Biochemist: What are the two sequences?

Structural biologist: The target is an XRE-family helix-turn-helix DNA-binding transcriptional regulator from Micrococcales, possibly just one domain of it: MPNRLAFRANALRDAREKAGLTQTQLARLIGVAGGERVSRWELGSSTPRAATIGKLAKALGIRVVDLLDGVDGAADLRLLRLEAGYDSRETARRAHLAAATYIRWEAGAFRKMPHDADLTPLASVLGVRLAELKEALEVSRSRRESAD

The starting design is a 94-residue minibinder: MSSSSKTRRERRREAAREIAAEGSSEERAFLLQAVAAIFRSRDLEDARRRYRELLERSSEEIRRDWGISALDVLLEELFEDYDEDESIESLFRR

The predicted pose of the binder on its target:
Amino acid sequence: MPNRLAFRANALRDAREKAGLTQTQLARLIGVAGGERVSRWELGSSTPRAATIGKLAKALGIRVVDLLDGVDGAADLRLLRLEAGYDSRETARRAHLAAATYIRWEAGAFRKMPHDADLTPLASVLGVRLAELKEALEVSRSRRESAD
Amino acid sequence: MSSSSKTRRERRREAAREIAAEGSSEERAFLLQAVAAIFRSRDLEDARRRYRELLERSSEEIRRDWGISALDVLLEELFEDYDEDESIESLFRR
């Protein structure tokens, strides 16, 4: 099975209601088509994509991990990206990386830790310290070695 | 109300081009073939099988860099409007 974090539909509803927002108001804040999409997320009948989870967390003043189940141990690169609220292609673009390079890194497919000069823009895009990014890359590589 | 919108197919083609835009000639060719294999697949199991077959025909460098863990990231990018109400298998029919 893919190693993906599960979305907490009830946590979304609780956070939205605590913020005093209707489903339609939340949809407008994060730029999605309508309150019906938010309703489906809250019922658990659909799951928002990774970048949308980040937007939800920011709009609601909560952490991305508050909307996810299965967050155990240290963060991998995917979780750092979710916290930043970007898709993988936009992350790569902002960090001046080829999309394929970013995809390999998030998949843990690198032999040696990339050079600090290549990682520093990515750390800035993700809003983390370089050391934290390196730790996340090690987690991603470890999970790939277990899965592959 | 919404500004311009693209079809799902157009978004997938744009994603494929961006993913395969840079890299060695071999890496780009692999990625275009992988995306084509994914889009021809009937379901997720079929996509994994076709991807594995493509890896078997590829160099050791490609197999090392683009193993099954990379397929999971590729699928996320190619199916950006992923809807959990639909099984991931149903997304292949679109």

All the structures and binding effects here are computed, and none is measured.

Biochemist: What does the site look like?

Structural biologist: The target offers a nonpolar helical patch of Ala99, Ala100, Ile103 and Ala107, with many arginines around it, including Arg49, Arg78, Arg81, Arg89 and Arg104. The binder meets it mainly through helices 4 and 5. Each variant is compared with the template, the best design so far.

Biochemist: What do Ala70Met and Glu84Gln do together?

Structural biologist: The variant ranks better and becomes the template. In helix 5, Ala70 only grazes the target, whereas Met70 packs against its Ala107 and Arg144. Loop residue 84 goes from slight contact to a hydrogen bond with target Thr47. The pose also shifts, and neither mutation can take the credit alone.

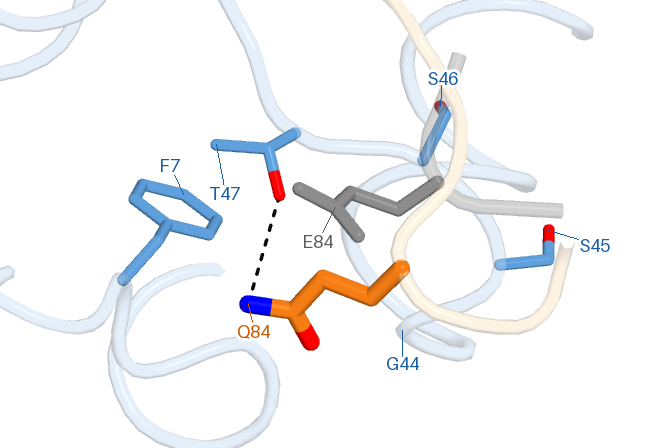
Glu84Gln near target Ser45, Ser46 and Thr47, with the old side chain gray, the new one orange and target residues blue. The close-ups each come from a single predicted structure, whose polar contacts are dashed; the text counts only contacts that most of the models share.

Biochemist: And Glu27Ile with Met70Glu?

Structural biologist: Predicted affinity is far lower. The pair removes helix 2's salt bridge from Glu27 to target Arg104 and puts a charge beside target Ala107. Either could hurt, but the model finds no reliable pose to inspect.

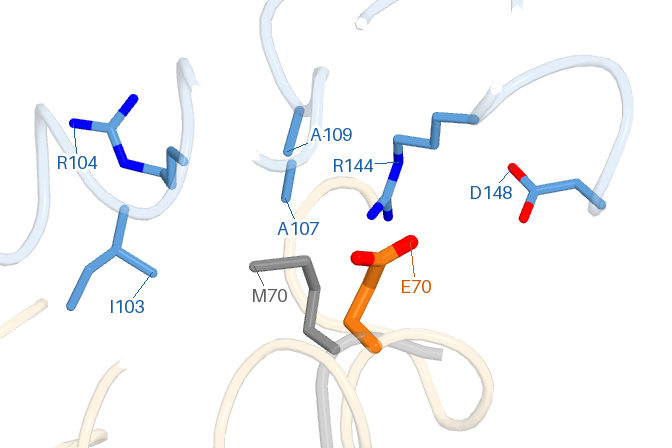
Met70Glu laid onto the template's pose, near target Ile103, Ala107 and Arg144.

Biochemist: What about Glu18Gln, in helix 1?

Structural biologist: It ranks about the same, so the template stays. Glu18 forms salt bridges with target Arg89 and Arg93. Gln18 still packs on Arg89 and hydrogen-bonds to it, while binder Asp81 picks up a salt bridge there. The charge at 18 seems dispensable.

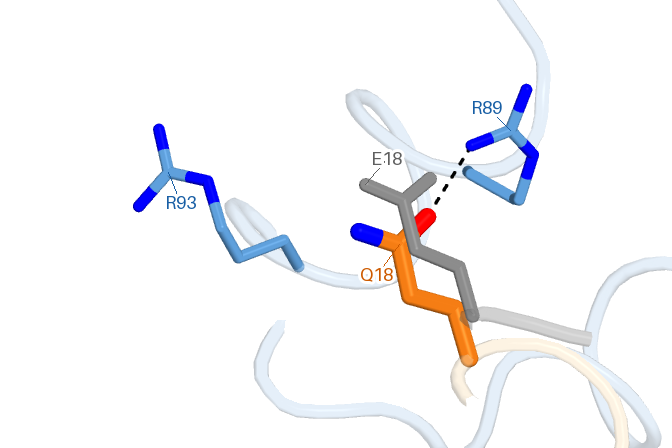
Glu18Gln beside target Arg89 and Arg93.

Biochemist: How do Glu27Thr and Asp81Tyr fare?

Structural biologist: This variant is predicted to bind more weakly. Thr27 gives up the salt bridge to target Arg104 and only brushes Ala100. Tyr81, in helix 5, gains packing on target Arg89, but the pose shifts and helix 1 loses contacts. The missing bridge may contribute, though the two effects can't be separated.

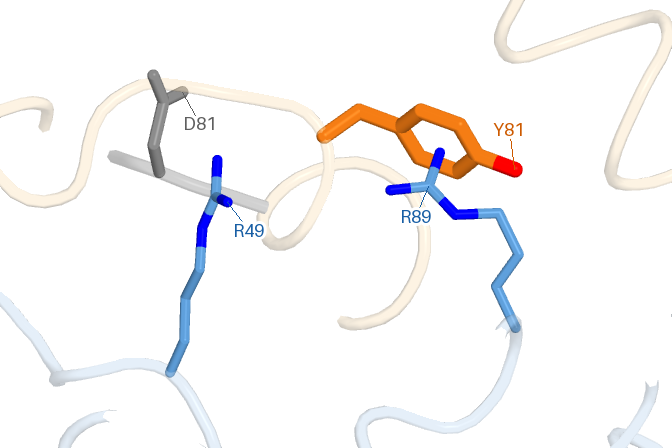
Asp81Tyr near target Arg49 and Arg89, with the old binder laid onto the new pose.

Biochemist: What happens with Glu77Phe, in helix 5?

Structural biologist: It is predicted to bind more tightly and is carried forward. Glu77 hydrogen-bonds to target Ser88, pairs with Arg89 and touches Ile103. Phe77 packs against Arg89, Ala99 and Ile103, and its backbone hydrogen-bonds to Arg89. I infer that covering this nonpolar surface, including the arginine's hydrocarbon stem, is worth more than the salt bridge.

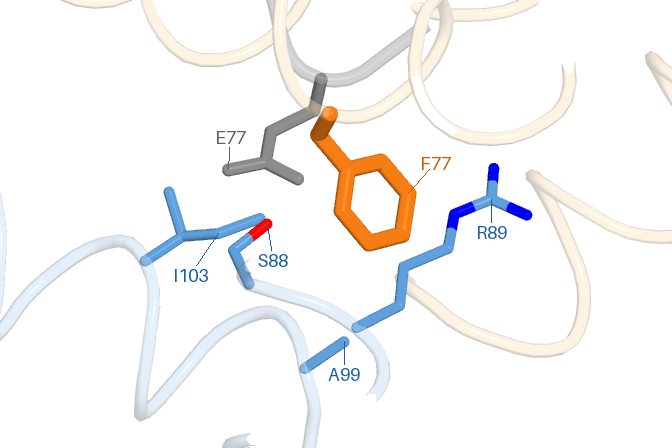
Glu77Phe among target Ser88, Arg89, Ala99 and Ile103.

Biochemist: And Gln84Asp?

Structural biologist: Predicted affinity is essentially unchanged, and Gln84 stays. In this template, the glutamine packs on target Arg49 and hydrogen-bonds to Thr52. Aspartate keeps both, touches Trp41, and adds a salt bridge and a hydrogen bond to Arg49. Perhaps shedding water from the charges cancels the gain.

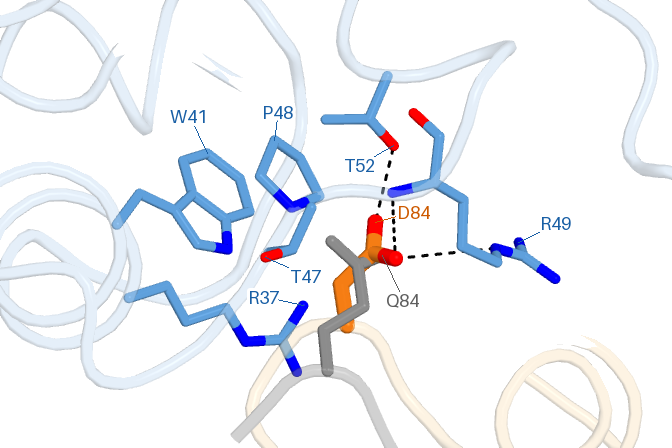
Gln84Asp near target Trp41, Arg49 and Thr52.

Biochemist: What does Asp83Leu do in the same loop?

Structural biologist: It ranks worse. Asp83 scarcely reaches target Arg49, and Leu83 scarcely reaches Thr47, so the leucine finds little to bury against. Binder Tyr82 also loses its backbone hydrogen bond to Arg49, which suggests an indirect effect through the loop.

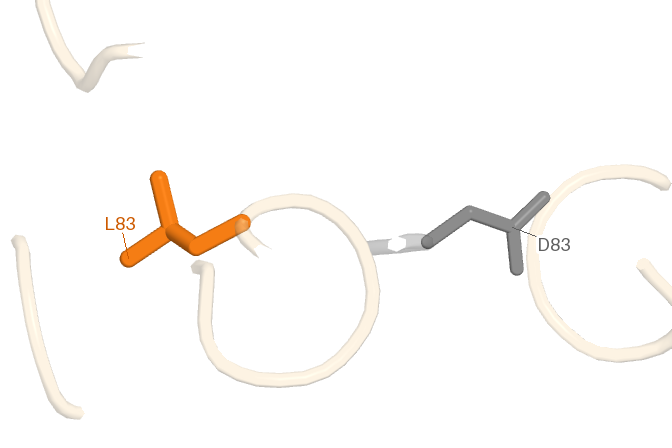
Asp83Leu, with the old binder laid onto the new pose and no target residue close enough to draw.

Biochemist: And Glu22Leu, in the loop after helix 1?

Structural biologist: That mutation is computed to be unfavorable. Both side chains pack on target Ala98, so the local contact doesn't explain it. Elsewhere, binder Ile19 loses target Ala100, and binder Glu76 loses a hydrogen bond to target Asn3.

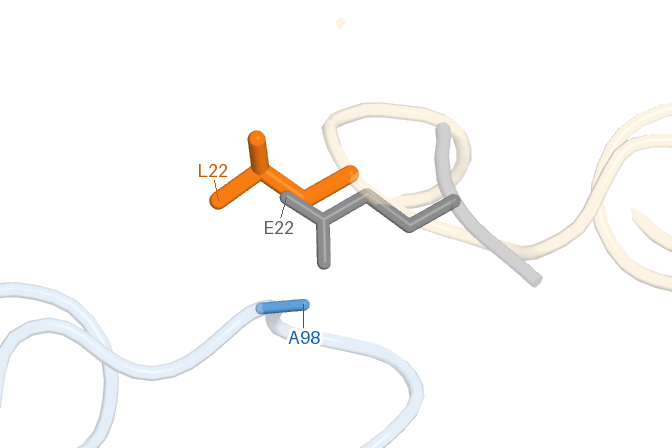
Glu22Leu beside target Ala98.

Biochemist: What about Met70Ala, back to the starting residue?

Structural biologist: Predicted affinity is higher, and this becomes the template. Methionine's packing on target Ala107 and Arg144 goes, but binder Val73 now packs on Glu106 and Ala107, and Phe77 reaches Ser88. A small residue may let helix 5 settle better. That hints that Gln84 drove the first variant's gain, though the background has since changed.

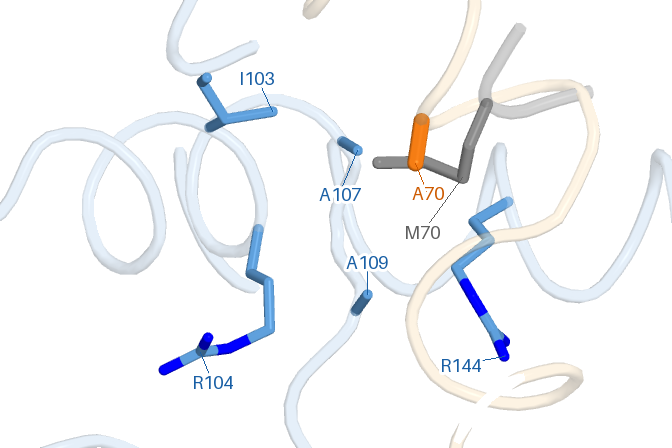
Met70Ala near target Ile103, Ala107 and Arg144.

Biochemist: And the reversal Phe77Glu?

Structural biologist: It ranks far worse. Glu77 makes salt bridges to target Arg49 and Arg89 and hydrogen-bonds to Ser88, but the ring's packing on Ala99 and Ile103 disappears. The pose shifts, and binder Glu80 loses its hold on Ser88. Again, nonpolar packing seems to outweigh charge pairing here.

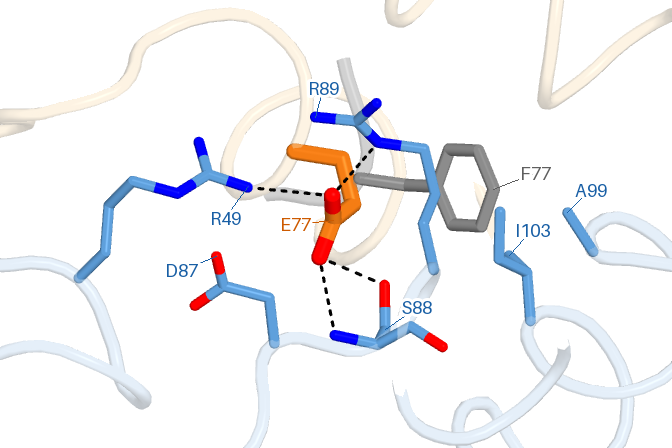
Phe77Glu near target Arg49, Ser88, Arg89, Ala99 and Ile103.

Biochemist: What does Trp66Arg do, in helix 4?

Structural biologist: The variant is predicted to bind far more weakly. Trp66 lies across target Ala100, Ile103 and Arg104. With arginine, no trustworthy pose emerges. Losing the broad ring probably hurts, and a positive charge beside Arg104 may add to that.

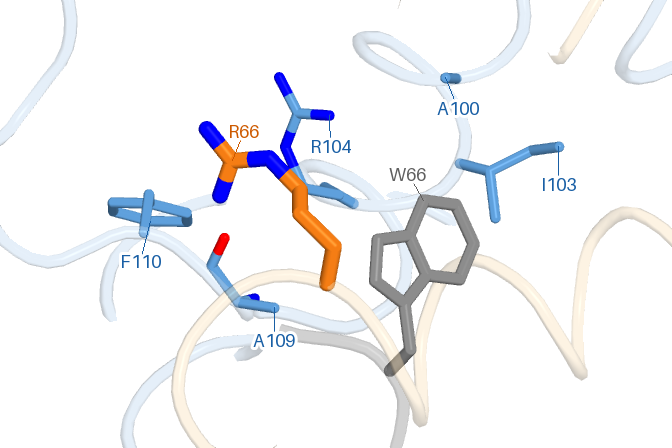
Trp66Arg laid onto the template's pose, near target Ala100, Ile103 and Arg104.

Biochemist: How about Glu76Ala, in helix 5?

Structural biologist: It is computed to be strongly unfavorable. Glu76 forms salt bridges with target Arg78 and Arg81, while Ala76 only skims Ser88. That pairing apparently more than offsets the nearby negative charge of target Glu106.

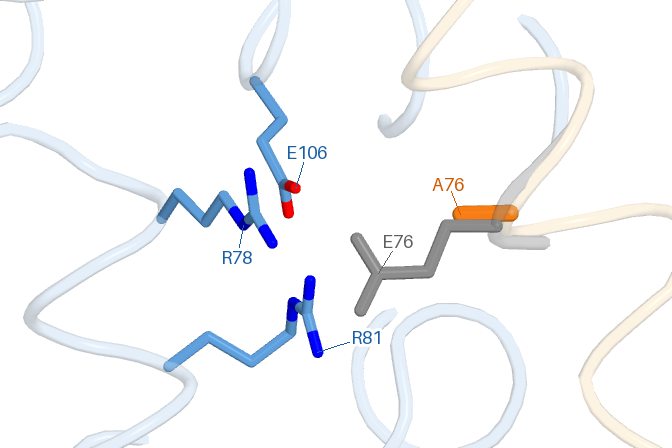
Glu76Ala beside target Arg78, Arg81 and Glu106.

Biochemist: And Trp66Val?

Structural biologist: Predicted affinity is much lower. Valine keeps contact with target Arg104 but loses Ala100 and Ile103, and new contacts from binder Glu27, Leu31 and Ser69 don't compensate. Since an uncharged replacement also fares badly, the size and flat face of tryptophan probably matter.

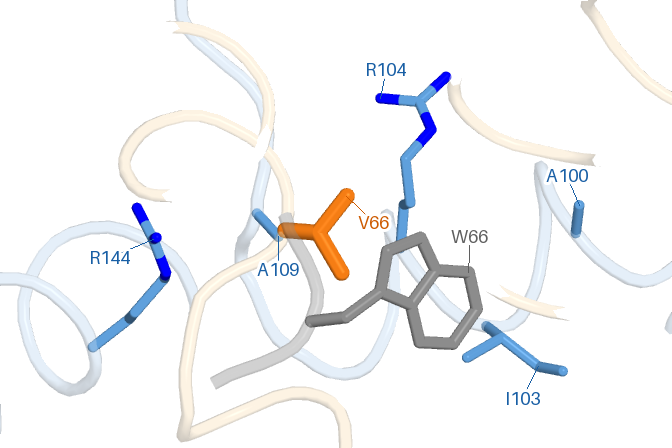
Trp66Val near target Ala100, Ile103 and Arg104.

Biochemist: What do Leu78Tyr and Asp83Tyr do together?

Structural biologist: They rank worse. In helix 5, Leu78 hardly meets the target, while Tyr78 packs on its Ala99 and Ile103. Tyr83 finds no stable partner, and binder Glu18 and Glu80 lose contacts with target Arg89. Either mutation could be responsible, although replacing Asp83 alone is also unfavorable in the leucine variant.

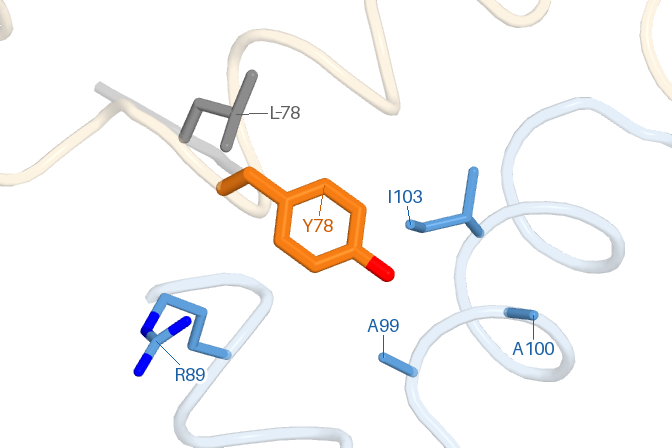
Leu78Tyr near target Arg89, Ala99, Ala100 and Ile103.

Biochemist: And Glu27Asp with Phe77Ser?

Structural biologist: The pair is predicted to bind more weakly. Asp27 preserves the salt bridge to target Arg104. Ser77 hydrogen-bonds to target Ser88 and still touches Ile103, but no longer packs on Arg89 or Ala99. The lost ring is the likelier cause, though this variant doesn't isolate it.

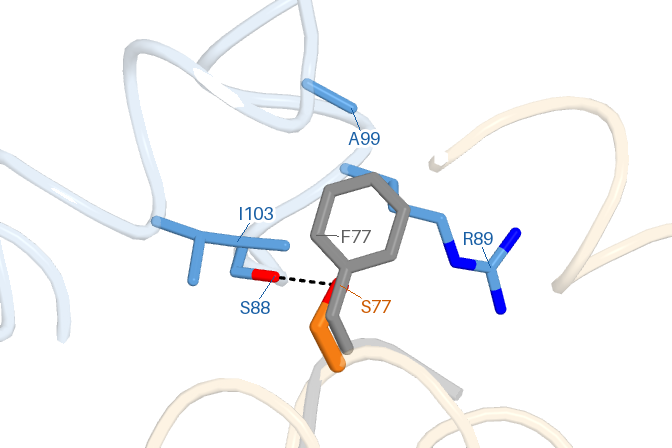
Phe77Ser among target Ser88, Arg89, Ala99 and Ile103.

Biochemist: Which design comes out best overall?

Structural biologist: The template carrying Glu77Phe and Glu84Gln, with alanine restored at 70. It ranks far better than the start, and its interface is predicted with confidence.

Its sequence is: MSSSSKTRRERRREAAREIAAEGSSEERAFLLQAVAAIFRSRDLEDARRRYRELLERSSEEIRRDWGISALDVLLEFLFEDYDQDESIESLFRR

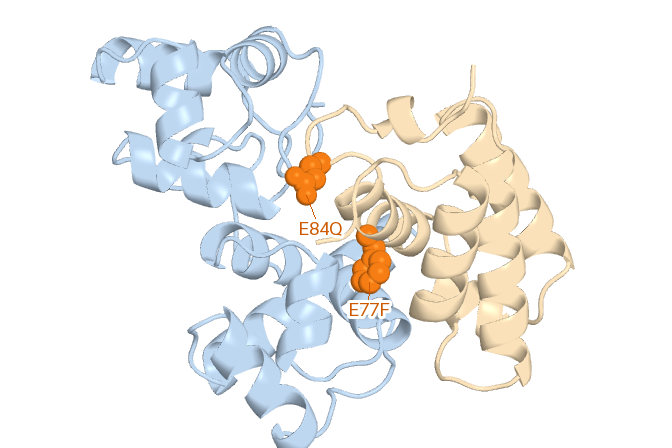
The whole final complex, with the target pale blue, the binder pale orange and side chains that differ from the start as orange spheres.

Biochemist: So what does this target want from a binder?

Structural biologist: The predictions favor aromatic rings on the patch around target Ile103: binder Trp66 against Ala100 and Arg104, and Phe77 against Arg89 and Ala99. They also favor an acid at binder position 76, paired with target Arg78 and Arg81, and alanine over methionine at 70. An acid at 27 facing target Arg104 looks worth keeping, though it never changes alone. Binder position 18 tolerates glutamate or glutamine, and 84 glutamine or aspartate.

They disfavor small or charged replacements for either ring, removing the acid at 76, and leucine at loop positions 22 or 83. Even on this arginine-rich surface, an extra salt bridge doesn't reliably raise predicted affinity, and it is a poor trade for aromatic packing.